Interviewer: What is the target?

Designer: A sulfate transporter from Dactylosporangium, possibly just one domain of it. The site is a mostly helical surface, with nonpolar patches among polar and charged side chains. Every structure and binding effect here is computed, and none is measured.

Interviewer: The target sequence is MKDALIIDGELTVAVAAEQQARLRAFLERGTAADVDLSGVTELDTAGLQLLLVARREAAQRGITLTFHNPSRAVHDVFVMAHLDLDGAPR

The starting design, an 89-residue minibinder, is MKIEEAIEVLEKLIKEADEKDPDFPFDGLLELVAVAASEEEPEKRKEALIEIMKDLLEQIDEVGVYEKLSEEGKELYKKLRKLYEEMSS

Predicted starting complex, target first:
């Protein structure tokens, strides 16, 4: 069982700074980071920005970052933005 | 052109906002601007940029970073708001 960072609830402007701090601390732990998004109930542009920054920061450090189990809310926003959860823009 | 001007203002303002408040993920908007700017259909490109302009302006206000911006940054904010109003009318 891997230790995953679980993000629940709203990923919005109100919590983006707090969640970025959590993600940054999590990325400092090693070469692989697993983030569970199954509990994300709402995602706005700030939440999307958070995930994109985390992906970029992980790549800069050589850390393999994986977003697991994206909820419908997360999936729909990435599709609308023409972005792939695997990190490649479409 | 208004589109090219909007992209330039967006990129500069996002970078300064991120510099002045690195704990908020302003820098994530740069990837969204790049995706929007690469859209080949002019109407879709414009609409995507308008949404990013709206989002950035709202985030600067809500996060409270405006007062931390340089004089140049504050002028970029005012310019972006004017462009947003013109393009979204």
């Amino acid at each position: 069982m891997k230790d995953a960072l679980i993000i629940d609830g709203e990923l919005t402007v109100a919590v983006a700074a707090e969640q970025q701090a959590r993600l940054r601390a999590f990325l400092e732990r090693g070469t692989a980071a697993d983030v569970d998004l199954s509990g994300v109930t709402e995602l706005d542009t700030a939440g999307l920005q958070l995930l994109l920054v985390a992906r970029r920061e992980a790549a800069q450090r050589g850390i393999t970052l994986t977003f697991h189990n994206p909820s419908r809310a997360v999936h729909d926003v990435f599709v609308m933005a023409h972005l792939d959860l695997d990190g490649a823009p479409r | 052109m208004k589109i090219e001007e909007a992209i330039e203002v967006l990129e500069k303002l996002i970078k300064e906002a991120d510099e002045k408040d690195p704990d908020f993920p302003f820098d994530g908007l740069l990837e969204l601007v790049a995706v929007a700017a690469s859209e080949e259909e002019p109407e879709k490109r414009k609409e995507a940029l308008i949404e990013i302009m709206k989002d950035l302006l709202e985030q600067i206000d809500e996060v409270g970073v405006y007062e931390k911006l340089s004089e140049e940054g504050k002028e970029l904010y005012k310019k972006l708001r004017k462009l947003y109003e013109e393009m979204s009318s």

How do they meet?

Designer: In the model, a binder loop from Pro22 to Pro25 lies along the target's Val13, Ala16, Gln20 and Arg24, with Pro25 also reaching Gln49, Leu50 and Val53. The binder's second helix covers target Leu48 and Leu52 and forms salt bridges with Arg55 and Arg56. Its third helix hydrogen-bonds to target Thr45 and Gln49. Each round is compared with the best design so far, the reference.

Interviewer: How does a variant with the replacements D27E, L32I and Y77F bind, compared with the start?

Designer: It is predicted to bind more tightly, and becomes the reference. Glu27 keeps the salt bridge to target Arg56 and now packs against it too, plausibly thanks to its extra methylene. Ile32 meets target Leu48 and Leu52 as leucine did, and position 77 makes no lasting contact either way. No single replacement can take the credit.

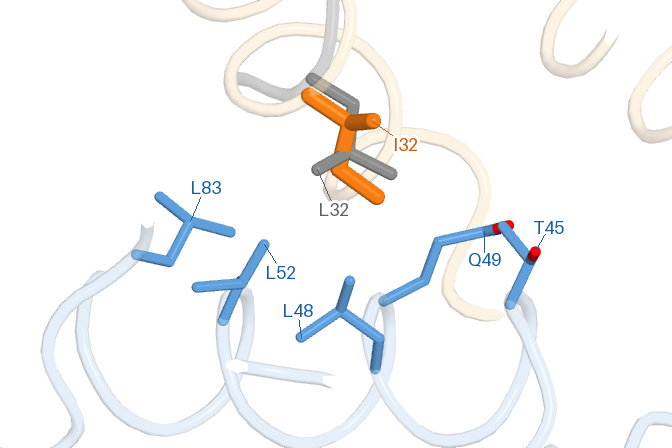
L32I near target Leu48 and Leu52, with the old side chain gray, the new one orange and target residues blue. Only one of the repeated predictions is pictured each time, with dashes for its possible hydrogen bonds; a bond that most other predictions lack is treated as absent in the text.

Interviewer: If the binder carried P25E and E31V, how would it fare against the target?

Designer: Far worse, by prediction, with no reliable bound structure. Pro25 nestles among target Ala16, Gln20, Gln49, Leu50 and Val53, where glutamate would probably bury a charge and loosen the loop. Valine also cannot supply Glu31's salt bridge to target Arg55.

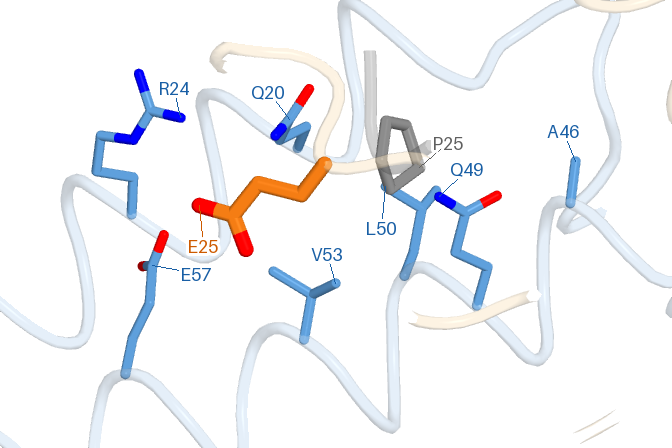
P25E with target Gln20, Gln49, Leu50 and Val53.

Interviewer: Imagine the reference with E27F, L29Q and D55N. How would its affinity compare?

Designer: Its computed affinity is much lower. Phe27 still touches target Arg56 but has no charge to pair with it. Asn55 loses the hydrogen bond Asp55 makes to target Thr45. Both Asn55 and Gln29 gain hydrogen bonds to target Gln49, and binder Val35 reaches target Leu83, but these apparently don't compensate.

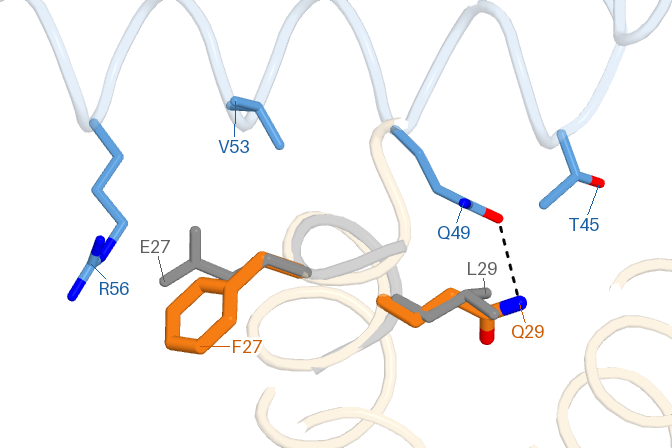
E27F and L29Q near target Gln49 and Arg56.

Interviewer: How would you classify the effect of E27A, L29N and E62Y?

Designer: Predicted binding is sharply decreased, and the binder can't be placed with confidence. Alanine gives up the salt bridge to target Arg56, asparagine puts a polar side chain where leucine lies against target Gln49, and tyrosine adds bulk by target Val13. Any could contribute.

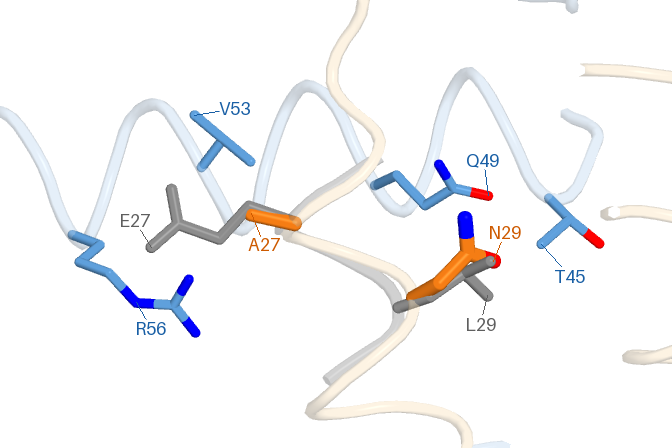
L29N and E27A near target Gln49 and Arg56.

Interviewer: Do L29N and L49I improve binding or spoil it?

Designer: They are expected to spoil it badly, again leaving no dependable complex. The binder's Leu49 has no stable contact with the target, so I suspect the loss of Leu29's packing on target Gln49. Isoleucine could, however, disturb the binder's own fold.

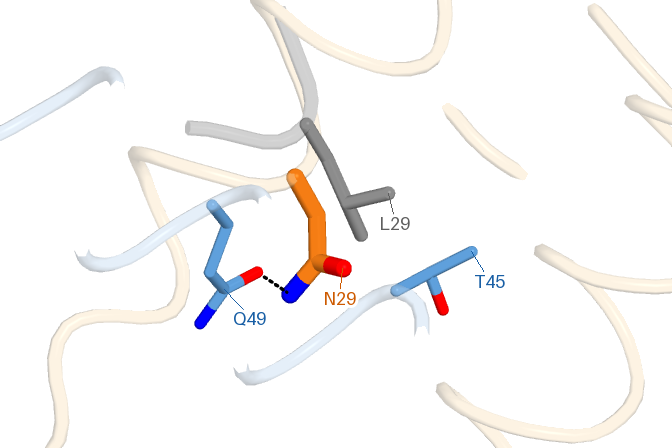
L29N beside target Thr45 and Gln49.

Interviewer: What happens to binding with K2L and E39L?

Designer: It goes up in the prediction, so both join the reference. Glu39 has no regular partner, whereas Leu39 rests on target His82, whose ring offers a flat surface for a nonpolar side chain. That seems the likelier cause, since position 2 stays off the interface, but the two aren't tested apart.

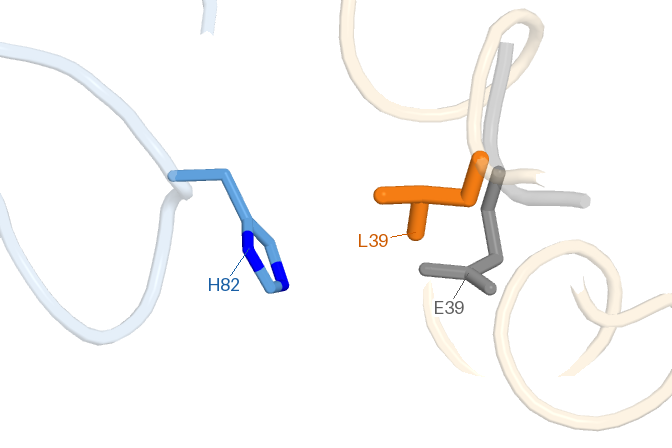
E39L beside target His82.

Interviewer: How does the P25I, E27V and E31L variant bind?

Designer: Far more weakly than the reference, as modelled, with no convincing placement. It removes the acids that pair with target Arg55 and Arg56, along with the proline ring. Nonpolar replacements apparently can't substitute for that combination of charge and shape.

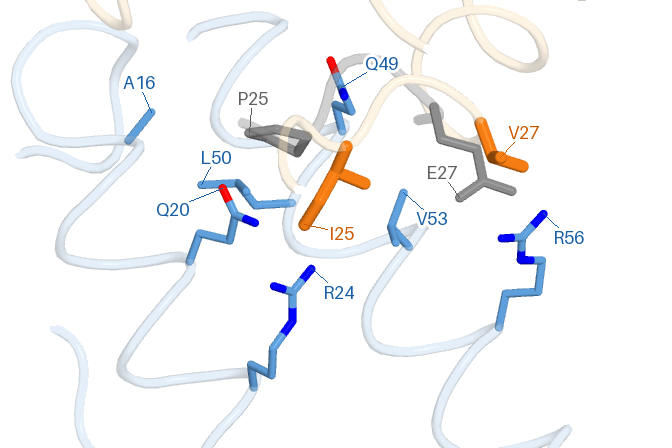
P25I and E27V among target Gln20, Gln49, Val53 and Arg56.

Interviewer: Would the binder do better or worse with F24L, L29T and L39S?

Designer: Much worse, the computation suggests, and the bound arrangement is uncertain. Phe24 covers target Val13 and Ala16, Leu29 lies on Gln49, and Leu39 on His82. Each replacement is smaller, so packing probably suffers across the site.

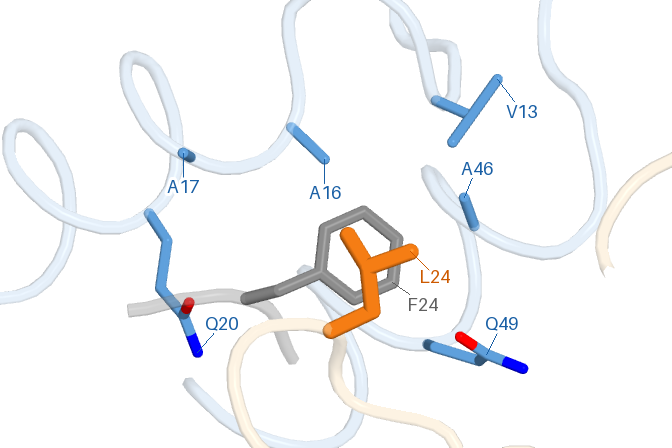
F24L near target Val13, Ala16 and Ala17.

Interviewer: Suppose only D23L and L39Y change. Where does affinity land?

Designer: Lower than the reference, by prediction. Leu23 keeps the backbone hydrogen bond to target Gln20, and Tyr39 still leans on target His82, so the contacts don't explain the drop.

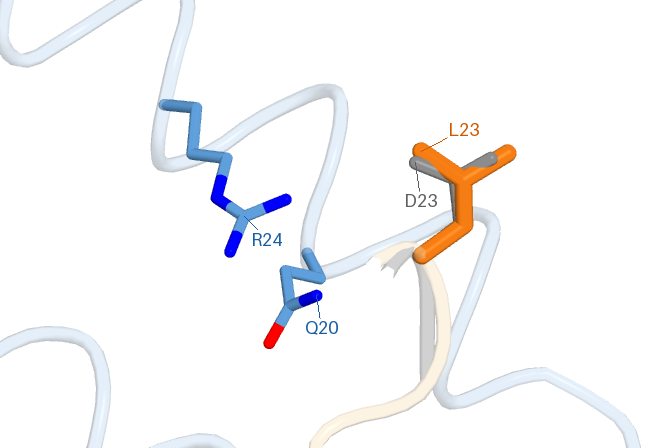
D23L near target Gln20 and Arg24.

Interviewer: Is binding increased, decreased or unchanged by E27N and G28N?

Designer: Greatly decreased in the model, which finds no trustworthy complex. Asn27 lacks the charge for target Arg56. Gly28 just grazes target Gln49, Leu52 and Val53, so a side chain there may prop the helix away from the surface.

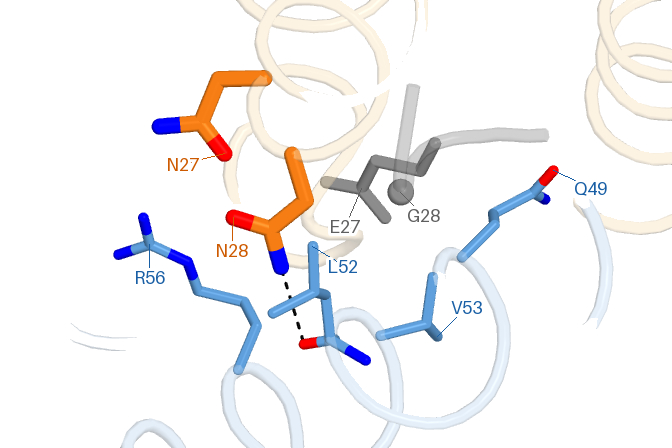
G28N and E27N facing target Gln49, Leu52, Val53 and Arg56.

Interviewer: Do V35L and E62K help or harm?

Designer: They are predicted to harm binding. Position 35 moves from target His82 to Leu83, while Glu31 loses its contact with Leu83 and Leu39 its contact with His82. The longer leucine may crowd its neighbours out. Lys62 also only brushes target Val13, where glutamate packs against it.

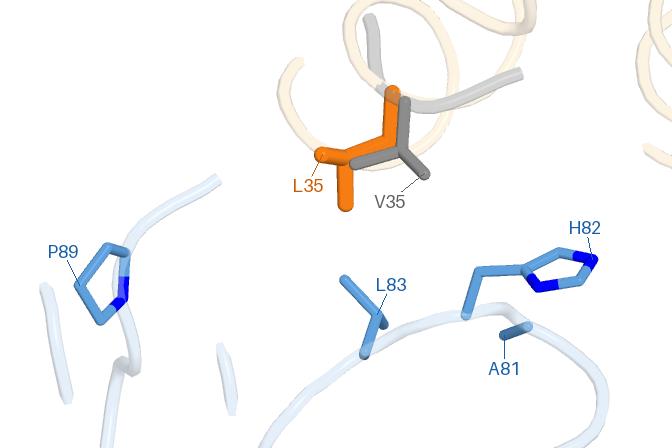
V35L near target Ala81, His82 and Leu83.

Interviewer: What becomes of binding with E27D and L29N?

Designer: It is expected to fall steeply, with no well-defined bound position. Asp27 pairs with target Arg56 in the starting design, so its return seems unlikely to explain so much. That points to asparagine being a poor substitute for Leu29 against target Gln49.

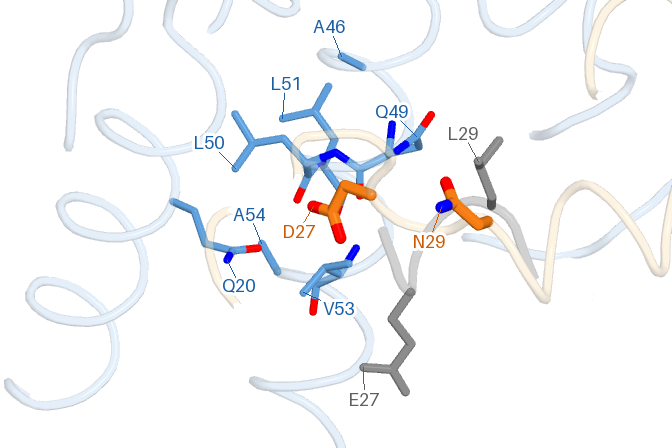
E27D and L29N, with the variant laid onto the earlier design's pose, shown with target Gln49, Leu50 and Val53.

Interviewer: Compare the P25L, F26N and G28L variant with the reference.

Designer: Its modelled binding is far weaker, and its docking is unresolved. Pro25 loses its ring, and leucine replaces glycine where the helix runs close to the target, probably causing crowding. Phe26 hardly touches target Gln49, but may support the binder's fold.

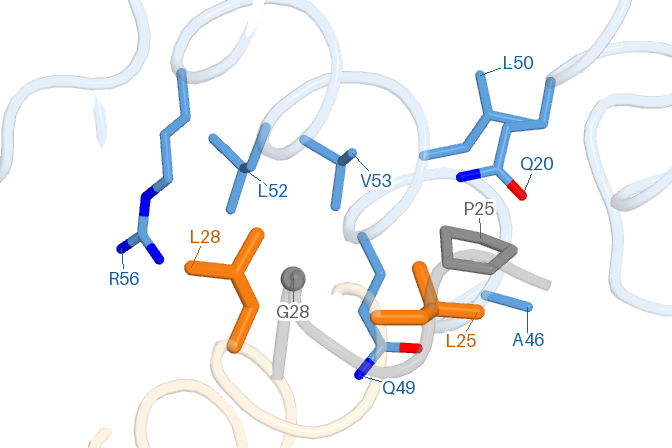
P25L and G28L among target Gln49, Leu50, Leu52 and Val53.

Interviewer: Is the binder better or worse off with I32L and L39E?

Designer: Worse off, computationally. Both restore starting residues. Leu32 still meets target Leu48 and Leu52, but Glu39 lets go of target His82, and Glu31 no longer touches target Leu83. That supports keeping Ile32 and Leu39, without separating their contributions.

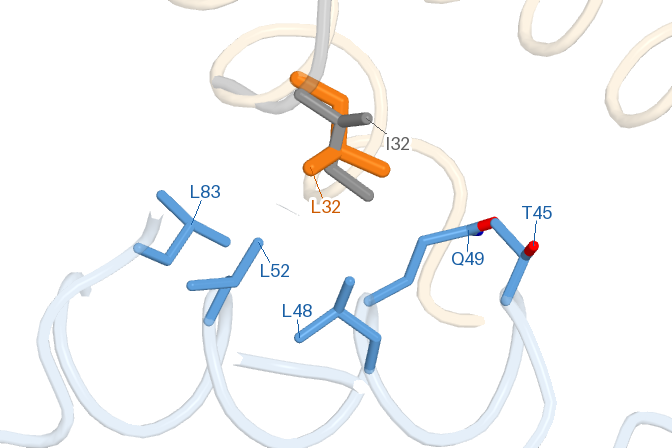
I32L beside target Leu48, Leu52 and Leu83.

Interviewer: Picture F26Y with L29I. How does affinity compare?

Designer: It is predicted to be far lower, with no credible binding mode, although both replacements look mild. Isoleucine branches nearer the backbone and may fit poorly against target Gln49, or tyrosine's hydroxyl may lack room. If position 29 is responsible, being nonpolar isn't enough there.

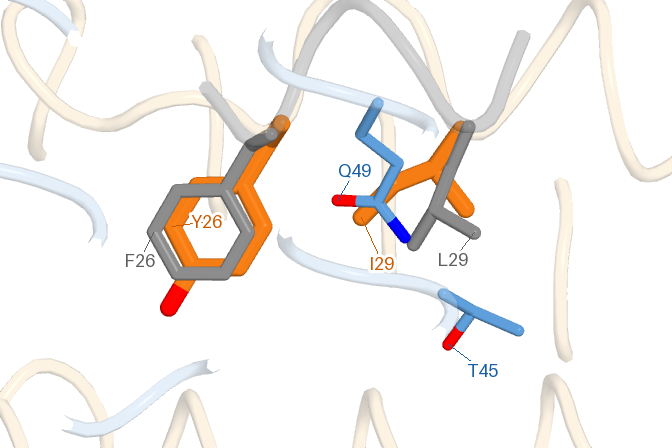
L29I and F26Y near target Thr45 and Gln49.

Interviewer: How do you classify D23P, E31D and I32Y?

Designer: Computed binding is strongly decreased. Pro23 retains the backbone hydrogen bond to target Gln20. The shorter Asp31 pairs with target Arg56 instead of Arg55 and gives up packing on Leu52 and Leu83. Tyr32 keeps target Leu48 but trades Leu52 for Thr45 and Ala81, and Pro25 loses target Val53. The bulky ring may be shifting the binder.

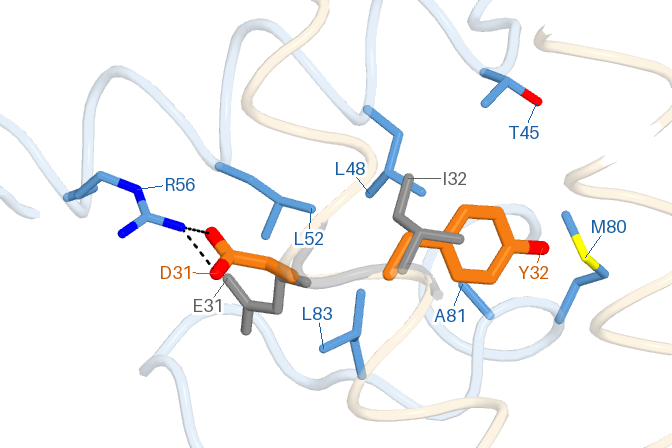
I32Y and E31D among target Thr45, Leu48, Leu52, Arg56 and Ala81.

Interviewer: Which design comes out best overall?

Designer: The one carrying K2L, D27E, L32I, E39L and Y77F. It is predicted to bind far better than the start, with a confidently modelled interface.

Its sequence is MLIEEAIEVLEKLIKEADEKDPDFPFEGLLEIVAVAASLEEPEKRKEALIEIMKDLLEQIDEVGVYEKLSEEGKELFKKLRKLYEEMSS

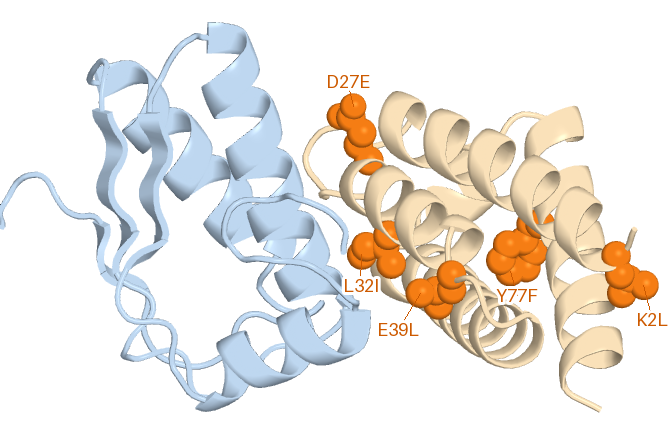
The final complex, with the target pale blue, the binder pale orange and side chains that differ from the start as orange spheres.

Interviewer: So what does this target want from a binder?

Designer: The predictions favor a close fit around target Gln49, with opposite charges for the nearby arginines. Replacements always come in groups, so the preference at each position is an inference.

In the binder's loop, keep aromatic Phe24 over target Val13 and Ala16, compact Pro25 against Leu50 and Val53, and the backbone hydrogen bonds to Gln20 and Arg24. In the second helix, the predictions favor glycine at 28, leucine at 29, and glutamates at 27 and 31, long enough both to pack and to pair with target Arg56 and Arg55. Medium-sized nonpolar residues suit the rest: Ile32 on target Leu48 and Leu52, with Val35 and Leu39 on His82. In the third helix, retain Asp55, Gln59 and Glu62 against target Thr45, Gln49 and Val13, respectively.

Avoid neutralizing the acids at 27 and 31, replacing Pro25 or Leu29 even with similar residues, and adding bulk at 28, 32 or 35.